Redesigning a minibinder against an actinomycete monooxygenase

The surface this binder covers on antibiotic biosynthesis monooxygenase, from Actinomycetes, has three parts: the exposed edge of a beta sheet, a helical stretch carrying both charged and aromatic side chains, and a glycine-rich loop that joins them. The binder has 63 residues and meets this surface with a short strand and two helices. All structures and effects reported here come from a prediction model's assessment of the interface, not from measurement.

Target sequence: MPYVHVAHTPGQSLADYRAVAAEAVGDDPPQGLLVSIAGDADGALHTVDVWDSQASADRFAAERLFPAFQKTGRGPGAEATYVVFETDQVSLDGGAR

Starting binder: QRVRRLTGREYYRERFERVFERALRELARRPDGRSPDARRRLREAFERAFEAFEREFLGGRAR

In silico complex, binder last:
Amino acid sequence: MPYVHVAHTPGQSLADYRAVAAEAVGDDPPQGLLVSIAGDADGALHTVDVWDSQASADRFAAERLFPAFQKTGRGPGAEATYVVFETDQVSLDGGAR
Amino acid sequence: QRVRRLTGREYYRERFERVFERALRELARRPDGRSPDARRRLREAFERAFEAFEREFLGGRAR
């Protein structure tokens, strides 16, 4: 079941996001990532990531994201908050996927 | 389906627990990895890793 991760990280920016993504992802998109959106708004970094399963998201975190946080020294921060849920209602361009 | 709203600490604690469970399953596939001592050492390592992560990125336990 698709897994949705919405993050709000005050005090972080797209530059921070890009530095971590360069380390964690580079030119090798993680398996199971369906959608990745990031933007600056209201003094905070906002992200929406959609995965084909929670297991895919957790695998990425363990194998790539957490090492990237440690290597770059850039991570969520004390005020980060998250909204997570599972859904089968994921459509792009009328559900071409 | 339920929408969950989580603090960073709650969110990453849960992710660390899931990562630990995955590592434990991988350890158990080894002949010497099924001992209670090996499992205890792995749990202790993960608790230390989460505490270090919490200090560096989540504002520490006092917050």
């Amino acid at each position: 079941m698709p897994y949705v991760h919405v993050a709000h990280t005050p005090g972080q920016s797209l530059a921070d996001y890009r530095a971590v993504a360069a380390e964690a992802v580079g030119d090798d998109p993680p398996q199971g990532l369906l959608v990745s959106i990031a933007g600056d708004a209201d003094g905070a970094l906002h992200t929406v990531d959609v995965w084909d399963s929670q297991a895919s998201a957790d695998r990425f975190a363990a194998e790539r994201l957490f090492p990237a946080f440690q290597k770059t020294g850039r991570g969520p921060g004390a005020e980060a908050t998250y909204v997570v849920f599972e859904t089968d209602q994921v459509s792009l361009d009328g559900g071409a996927r | 389906q339920r929408v969950r709203r989580l603090t960073g600490r709650e969110y990453y604690r849960e992710r660390f627990e899931r990562v630990f469970e995955r590592a434990l399953r991988e350890l158990a596939r080894r002949p010497d990895g099924r001992s209670p001592d090996a499992r205890r050492r792995l749990r202790e390592a993960f608790e230390r890793a989460f505490e270090a992560f919490e200090r560096e990125f989540l504002g520490g336990r006092a917050r």

Initially, the binder's strand pairs with the backbone of target Y82 and V84. Its first helix runs past target H5, D58 and F66, and its second meets target F69 and the loop around P76. Each round mutates the reference, the best design so far, and is compared with it.

Round 1 makes F57->D, and the variant is predicted to bind more weakly. Binder F57, on the second helix, lies against target F69 and the loop from G73 to P76, with a backbone hydrogen bond to G77. The variant has no reliable modelled position, but a small, charged aspartate is probably a poor cover for this patch.

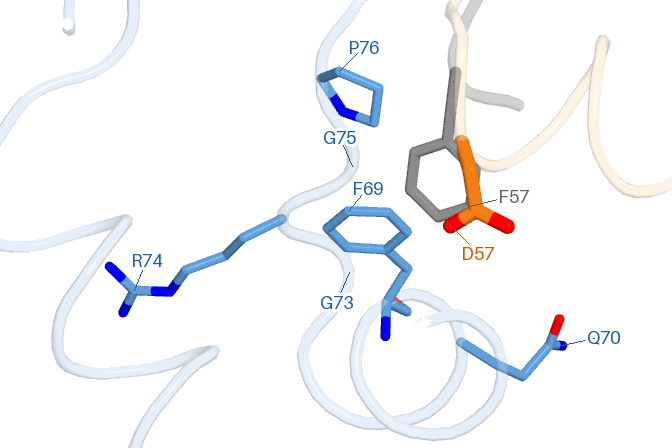
Binder F57->D beside target F69, Q70 and G73 to P76, with the old side chain in gray, the new one in orange and target residues in blue. Only one of the repeated predictions is pictured each time, with dashes for its possible hydrogen bonds; only those that persist from model to model count as bonds in the text.

Round 2, F16->L + F57->G, ranks lower. Binder F16, on the first helix, normally rests on target F66, so each helix loses an interface ring. The complex is too uncertain to inspect, and this round cannot divide the cost between the two mutations.

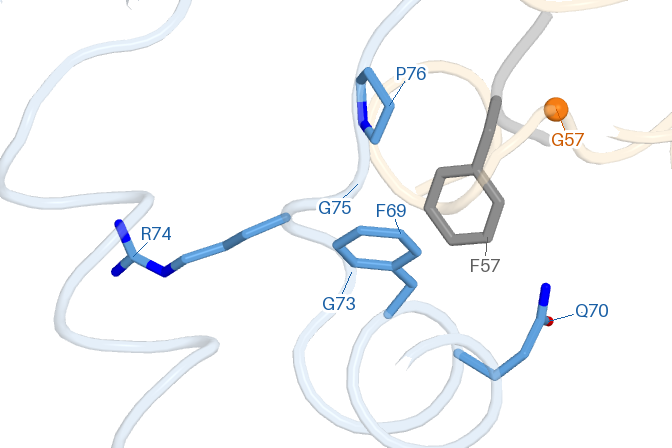
Binder F57->G with target F69, Q70 and the loop from G73 to P76.

In round 3, R18->H makes predicted binding stronger. On the first helix, the arginine contacts target Q54 and forms a salt bridge with D58, whereas the histidine only grazes D58. Binder R4 gains contact with target V84 as binder Y11 loses it, and binder R15 gives up a hydrogen bond to the backbone of target A57. These shifts do not readily explain the gain. The variant becomes the reference.

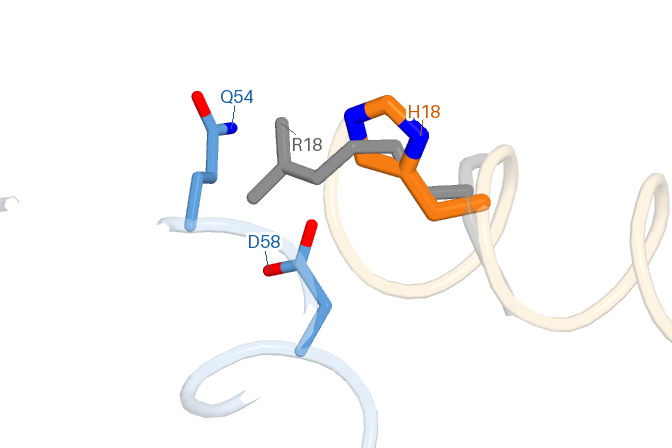
Binder R18->H next to target Q54 and D58.

Round 4 tries R5->H, which ranks about the same. On the binder's strand, the arginine skims target Y82 and V83, and the histidine settles against V83. The closer contact brings no clear benefit, so arginine stays.

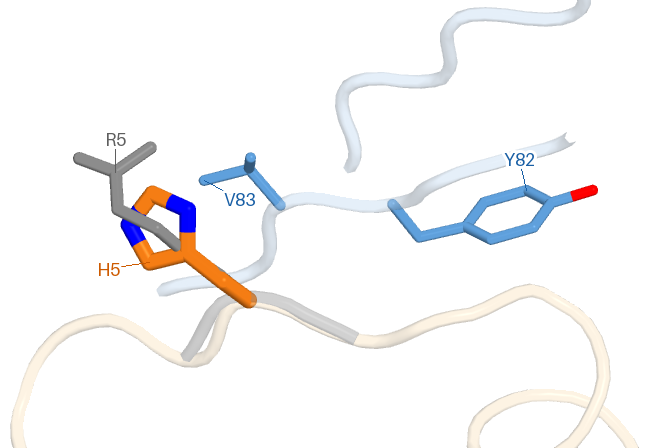
Binder R5->H alongside target Y82 and V83.

With F53->I + F57->S + L58->P in round 5, predicted binding is far weaker. Binder F53 and F57 both cover target F69, while L58 lightly touches the target loop. No dependable complex emerges. Losing both rings is a plausible cause, though proline may also distort the end of the second helix.

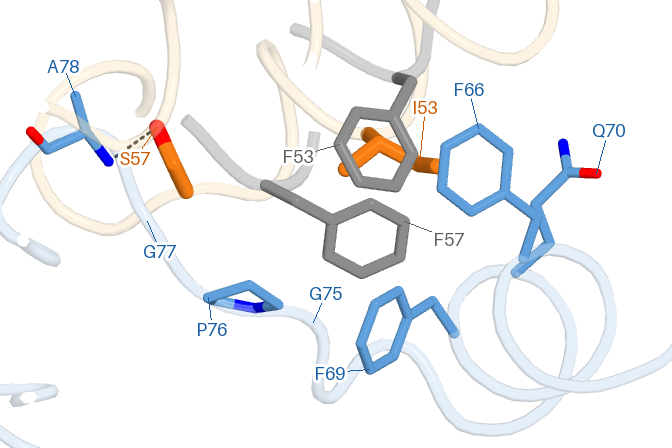
Binder F53->I + F57->S near target F66, F69 and P76.

Round 6 introduces Y11->Q, and the design ranks lower. Binder Y11 hydrogen bonds to target H5 and nestles against both H5 and Y82. The variant's placement is unreliable, but since glutamine can also form hydrogen bonds, the result suggests that the flat ring matters.

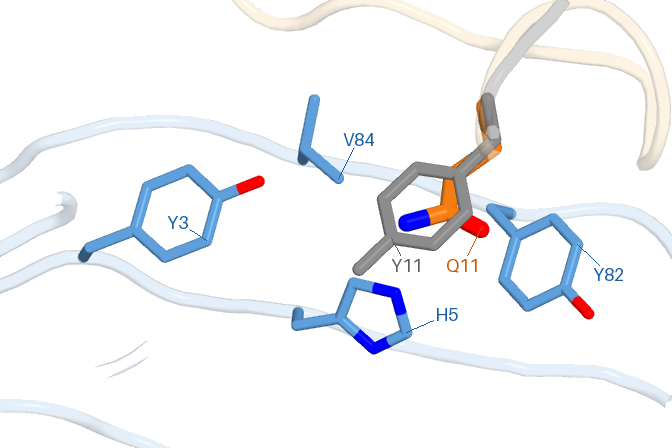
Binder Y11->Q among target Y3, H5, Y82 and V84.

Round 7 tests F16->L alone, and it is predicted to bind more weakly. The model cannot place this variant with confidence. Leucine is still hydrophobic, so target F66 seems to favor the size or aromatic face of the phenylalanine it normally touches.

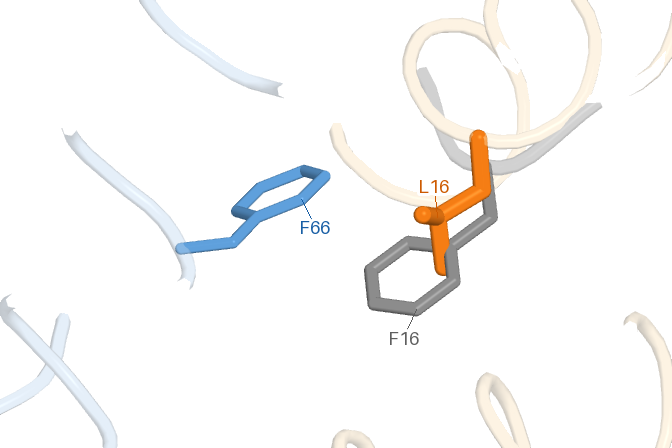
Binder F16->L opposite target F66.

Round 8, R4->K + Y11->H + R15->Q, ranks higher. Binder K4 keeps the backbone pairing and packing with target V84. Binder H11 still hydrogen bonds to target H5 and presents a ring to Y82. Binder Q15 replaces the salt bridge to target D58 with a hydrogen bond and touches A61 as well as F66. Elsewhere, binder H18 gains a hydrogen bond to target D58, and binder R22 and F53 reach target R59 and F66 respectively, while binder Y12 loses target F69. No single mutation can take the credit, and all three enter the reference.

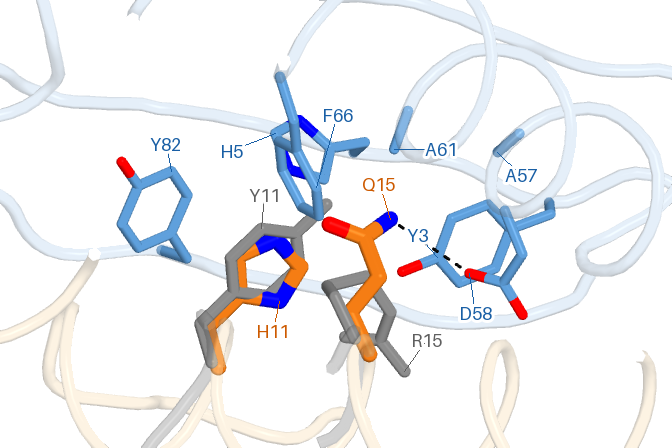
Binder Y11->H + R15->Q with target H5, D58, A61, F66 and Y82.

In round 9, Q1->M + Q15->R + R22->E gives weaker predicted binding. Binder M1 contacts target T87, and R15 recovers the salt bridge to target D58. Binder R22 pairs with target E63 despite the nearby positive R59, but E22 finds no lasting partner. Losing that pairing may contribute, although the mutations are not separated.

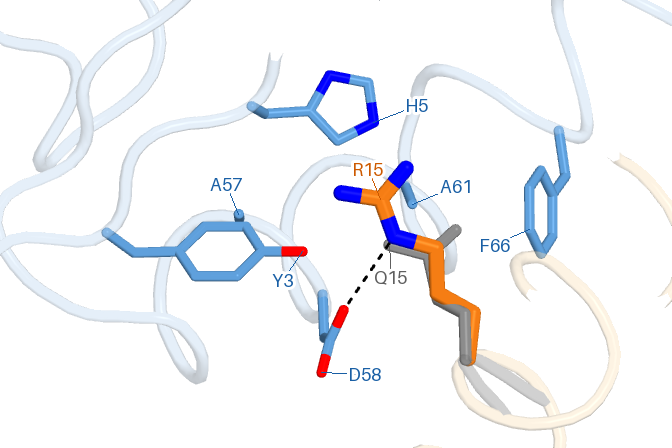
Binder Q15->R facing target A57, D58, A61 and F66.

Round 10 makes A52->E and leaves predicted binding essentially unchanged. Neither side chain at this second-helix position holds a contact with the target, which fits the neutral result. The reference keeps alanine.

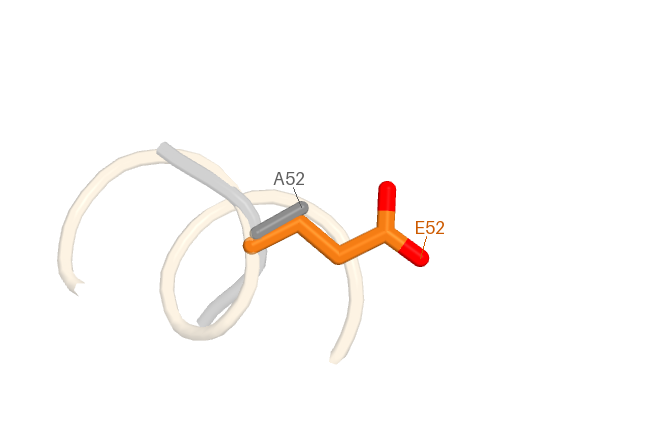
Binder A52->E, with no target residue near enough to draw.

Round 11, Q1->N + G8->I + F16->Y, ranks far lower. Binder G8 begins the first helix, its backbone hydrogen bonded to target A80, and a branched isoleucine could crowd that close approach. Tyrosine also adds a hydroxyl to the ring facing target F66, whereas binder Q1 has little contact to lose. Without a trustworthy structure, these explanations remain tentative.

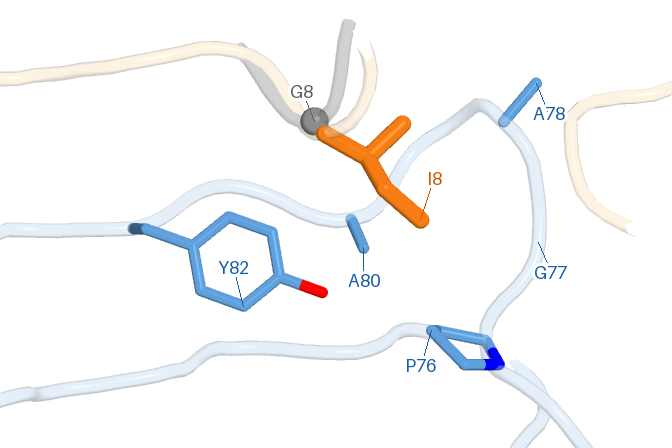
Binder G8->I near target P76, G77, A78, A80 and Y82.

The round 12 variant, Q1->S + G8->A, is predicted to bind more tightly. Binder A8 preserves the backbone bond to target A80 and adds packing against it, while S1, like the glutamine before it, hardly meets the target. Binder F57 loses contact with target R74. A methyl group filling a small gap is the likeliest explanation, though it is not tested alone. Both mutations are carried forward.

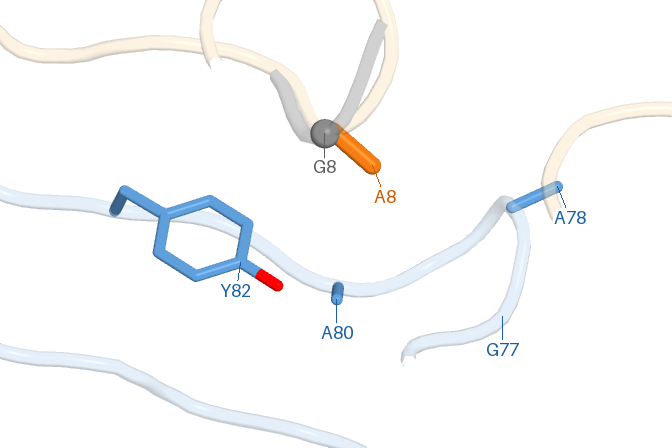
Binder G8->A beside target G77, A78, A80 and Y82.

Round 13 combines K4->M + Y12->I + F53->Y, and predicted binding is much weaker. Binder M4 retains the contacts with target V84. Binder Y12 touches target F66, P76 and Y82 and hydrogen bonds to Y82, but I12 reaches only F66. Binder Y53 keeps target F69 while losing F66 and P76. Despite small gains at binder A8 and H11, binder F57 also lets go of target P76, and binder Q15 of target D58 and A61. The aromatic cluster around target P76 appears to loosen.

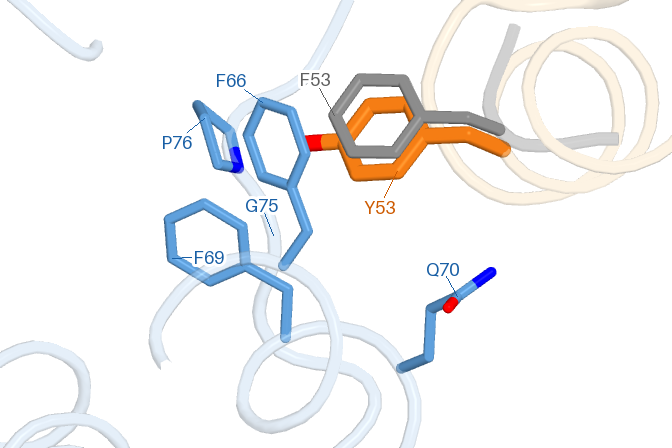
Binder F53->Y with target F66, F69, Q70, G75 and P76.

In round 14, L6->D + L58->Y ranks far lower. Binder L6 pairs with the backbone of target Y82, and L58 sits at the fringe of the target loop. The variant's binding mode is unresolved. Aspartate is generally poor in strands and might upset the pairing, but the tyrosine could contribute too.

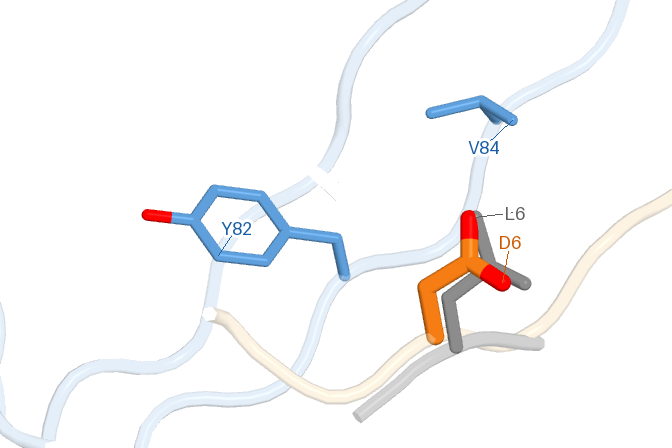
Binder L6->D next to target Y82 and V84.

Round 15 tries L6->W, which is predicted to bind more weakly. The backbone hydrogen bond to target Y82 survives, and the larger side chain gains no packing. The contacts leave the decline unexplained.

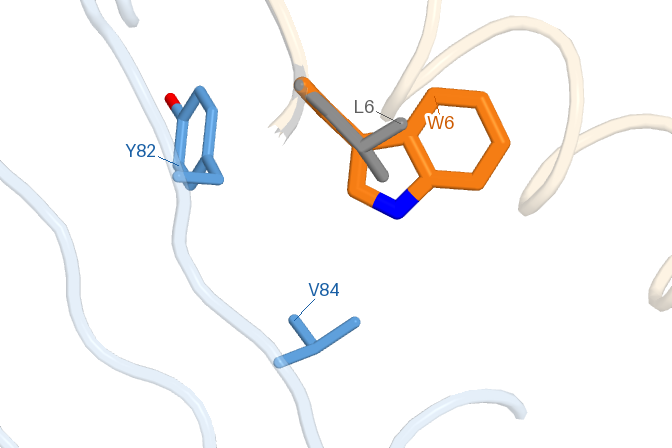
Binder L6->W next to target Y82 and V84.

Round 16, T7->S + H11->F + R22->Q, ranks lower. Binder position 7 stays in faint contact with target A80 and Y82. Binder F11 lies against target H5, Y82 and V84 but cannot hydrogen bond to H5. Binder Q22 lacks the salt bridge to target E63, and binder Q15 loses its bond to target D58. The added packing, including binder Y12 on target F69, apparently does not repay the lost polar interactions.

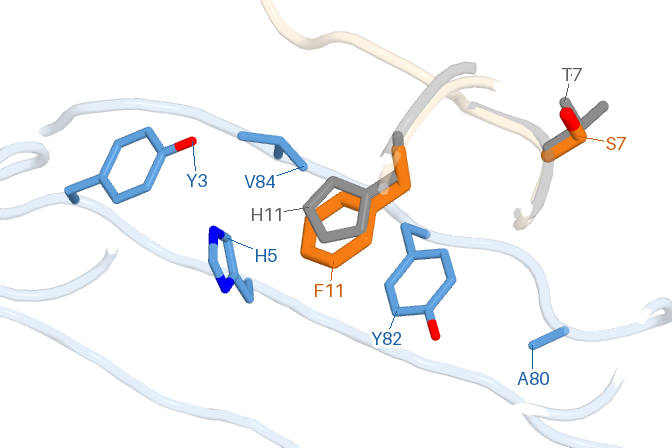
Binder T7->S + H11->F among target H5, A80, Y82 and V84.

With K4->L in round 17, predicted binding is weaker. Both residues pair with and rest against target V84, so the contacts offer no reason for the difference. A more hydrophobic side chain is not automatically better beside a hydrophobic neighbor.

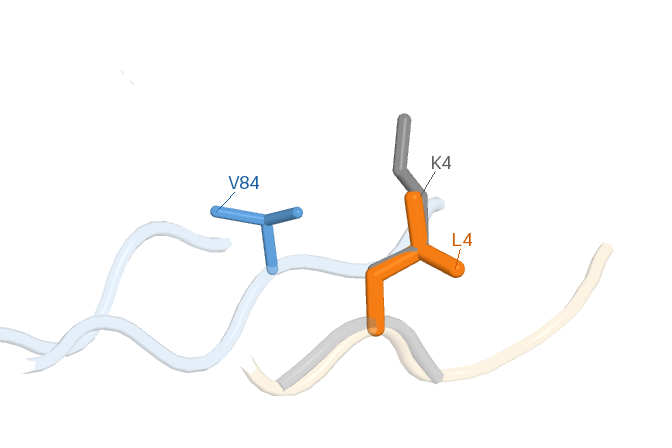
Binder K4->L beside target V84.

Round 18 makes T7->K + Y12->E + V19->I, and the variant is predicted to bind far more weakly. No convincing arrangement is found. Binder T7 is peripheral and V19 sits against target A62, but the leading suspect is glutamate at position 12, which would replace a ring with a charge among target F66, P76 and Y82.

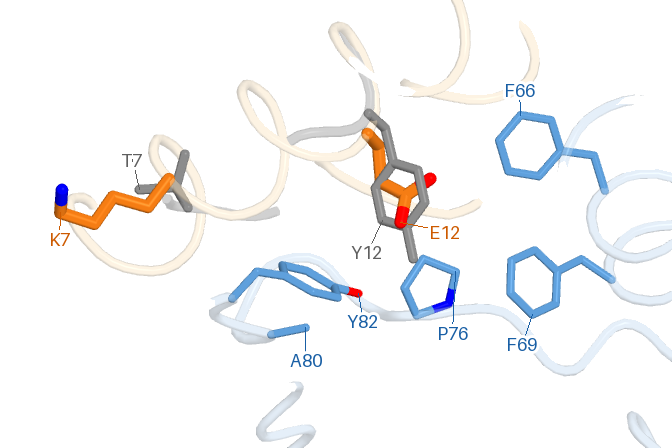
Binder T7->K + Y12->E, laid onto the reference's pose, with target F66, F69, P76, A80 and Y82.

Round 19, E17->A + H18->R + E56->R, ranks higher. Binder position 17 has no stable target contact before or after. Binder R18 trades histidine's hydrogen bonds to target Q54 and D58 for packing on both and a salt bridge with D58, while binder Q15 loses target A61. Binder R56 hydrogen bonds to the side chain and backbone of target Q70, which E56 only brushes. These new bonds are a plausible source of the gain, especially as histidine outranks arginine at position 18 in round 3, but their effect is not isolated. All three mutations are kept.

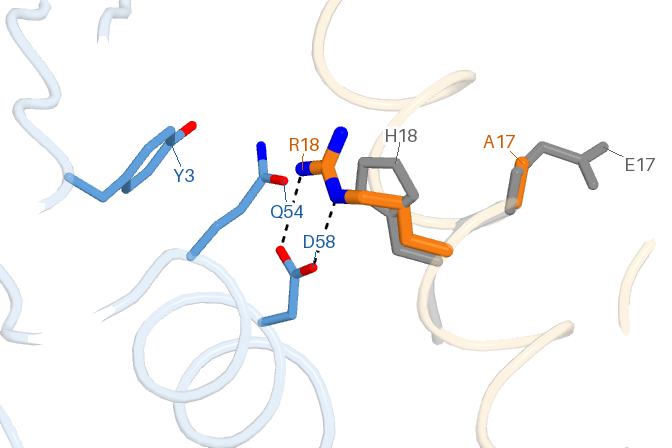
Binder E17->A + H18->R near target Y3, Q54 and D58.

The round 19 design is the best overall. It ranks far higher than the start, and its interface is predicted with confidence.

Final binder: SRVKRLTAREHYREQFARVFERALRELARRPDGRSPDARRRLREAFERAFEAFERRFLGGRAR

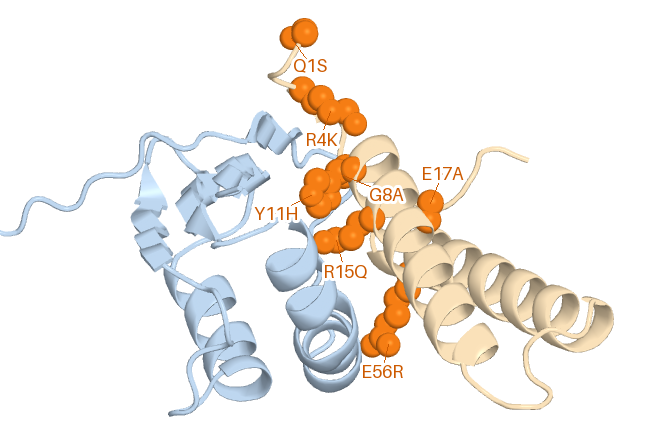
The whole final complex, with the target in pale blue, the binder in pale orange and side chains that differ from the start as orange spheres.

The predictions favor a binder that extends the target's sheet, with backbone bonds from binder positions 4, 6 and 8 to target V84, Y82 and A80. Lysine, leucine and a small alanine occupy those positions in the best design. Beside this strand, binder Y12, F16, F53 and F57 form an aromatic cover over target F66, F69 and P76. Single mutations support keeping F16 and F57, while the evidence for Y12 and F53 comes from combinations.

Around that core, the predictions favor a hydrogen-bonding ring at binder position 11 for target H5, polar side chains at 15 and 18 for target D58 and, more tentatively, arginine at 22 near target E63 and at 56 for target Q70. They argue against shrinking the core aromatics or replacing them with acids, against leucine at 4 and tryptophan at 6, and probably against aspartate at 6 or a bulky residue at 8.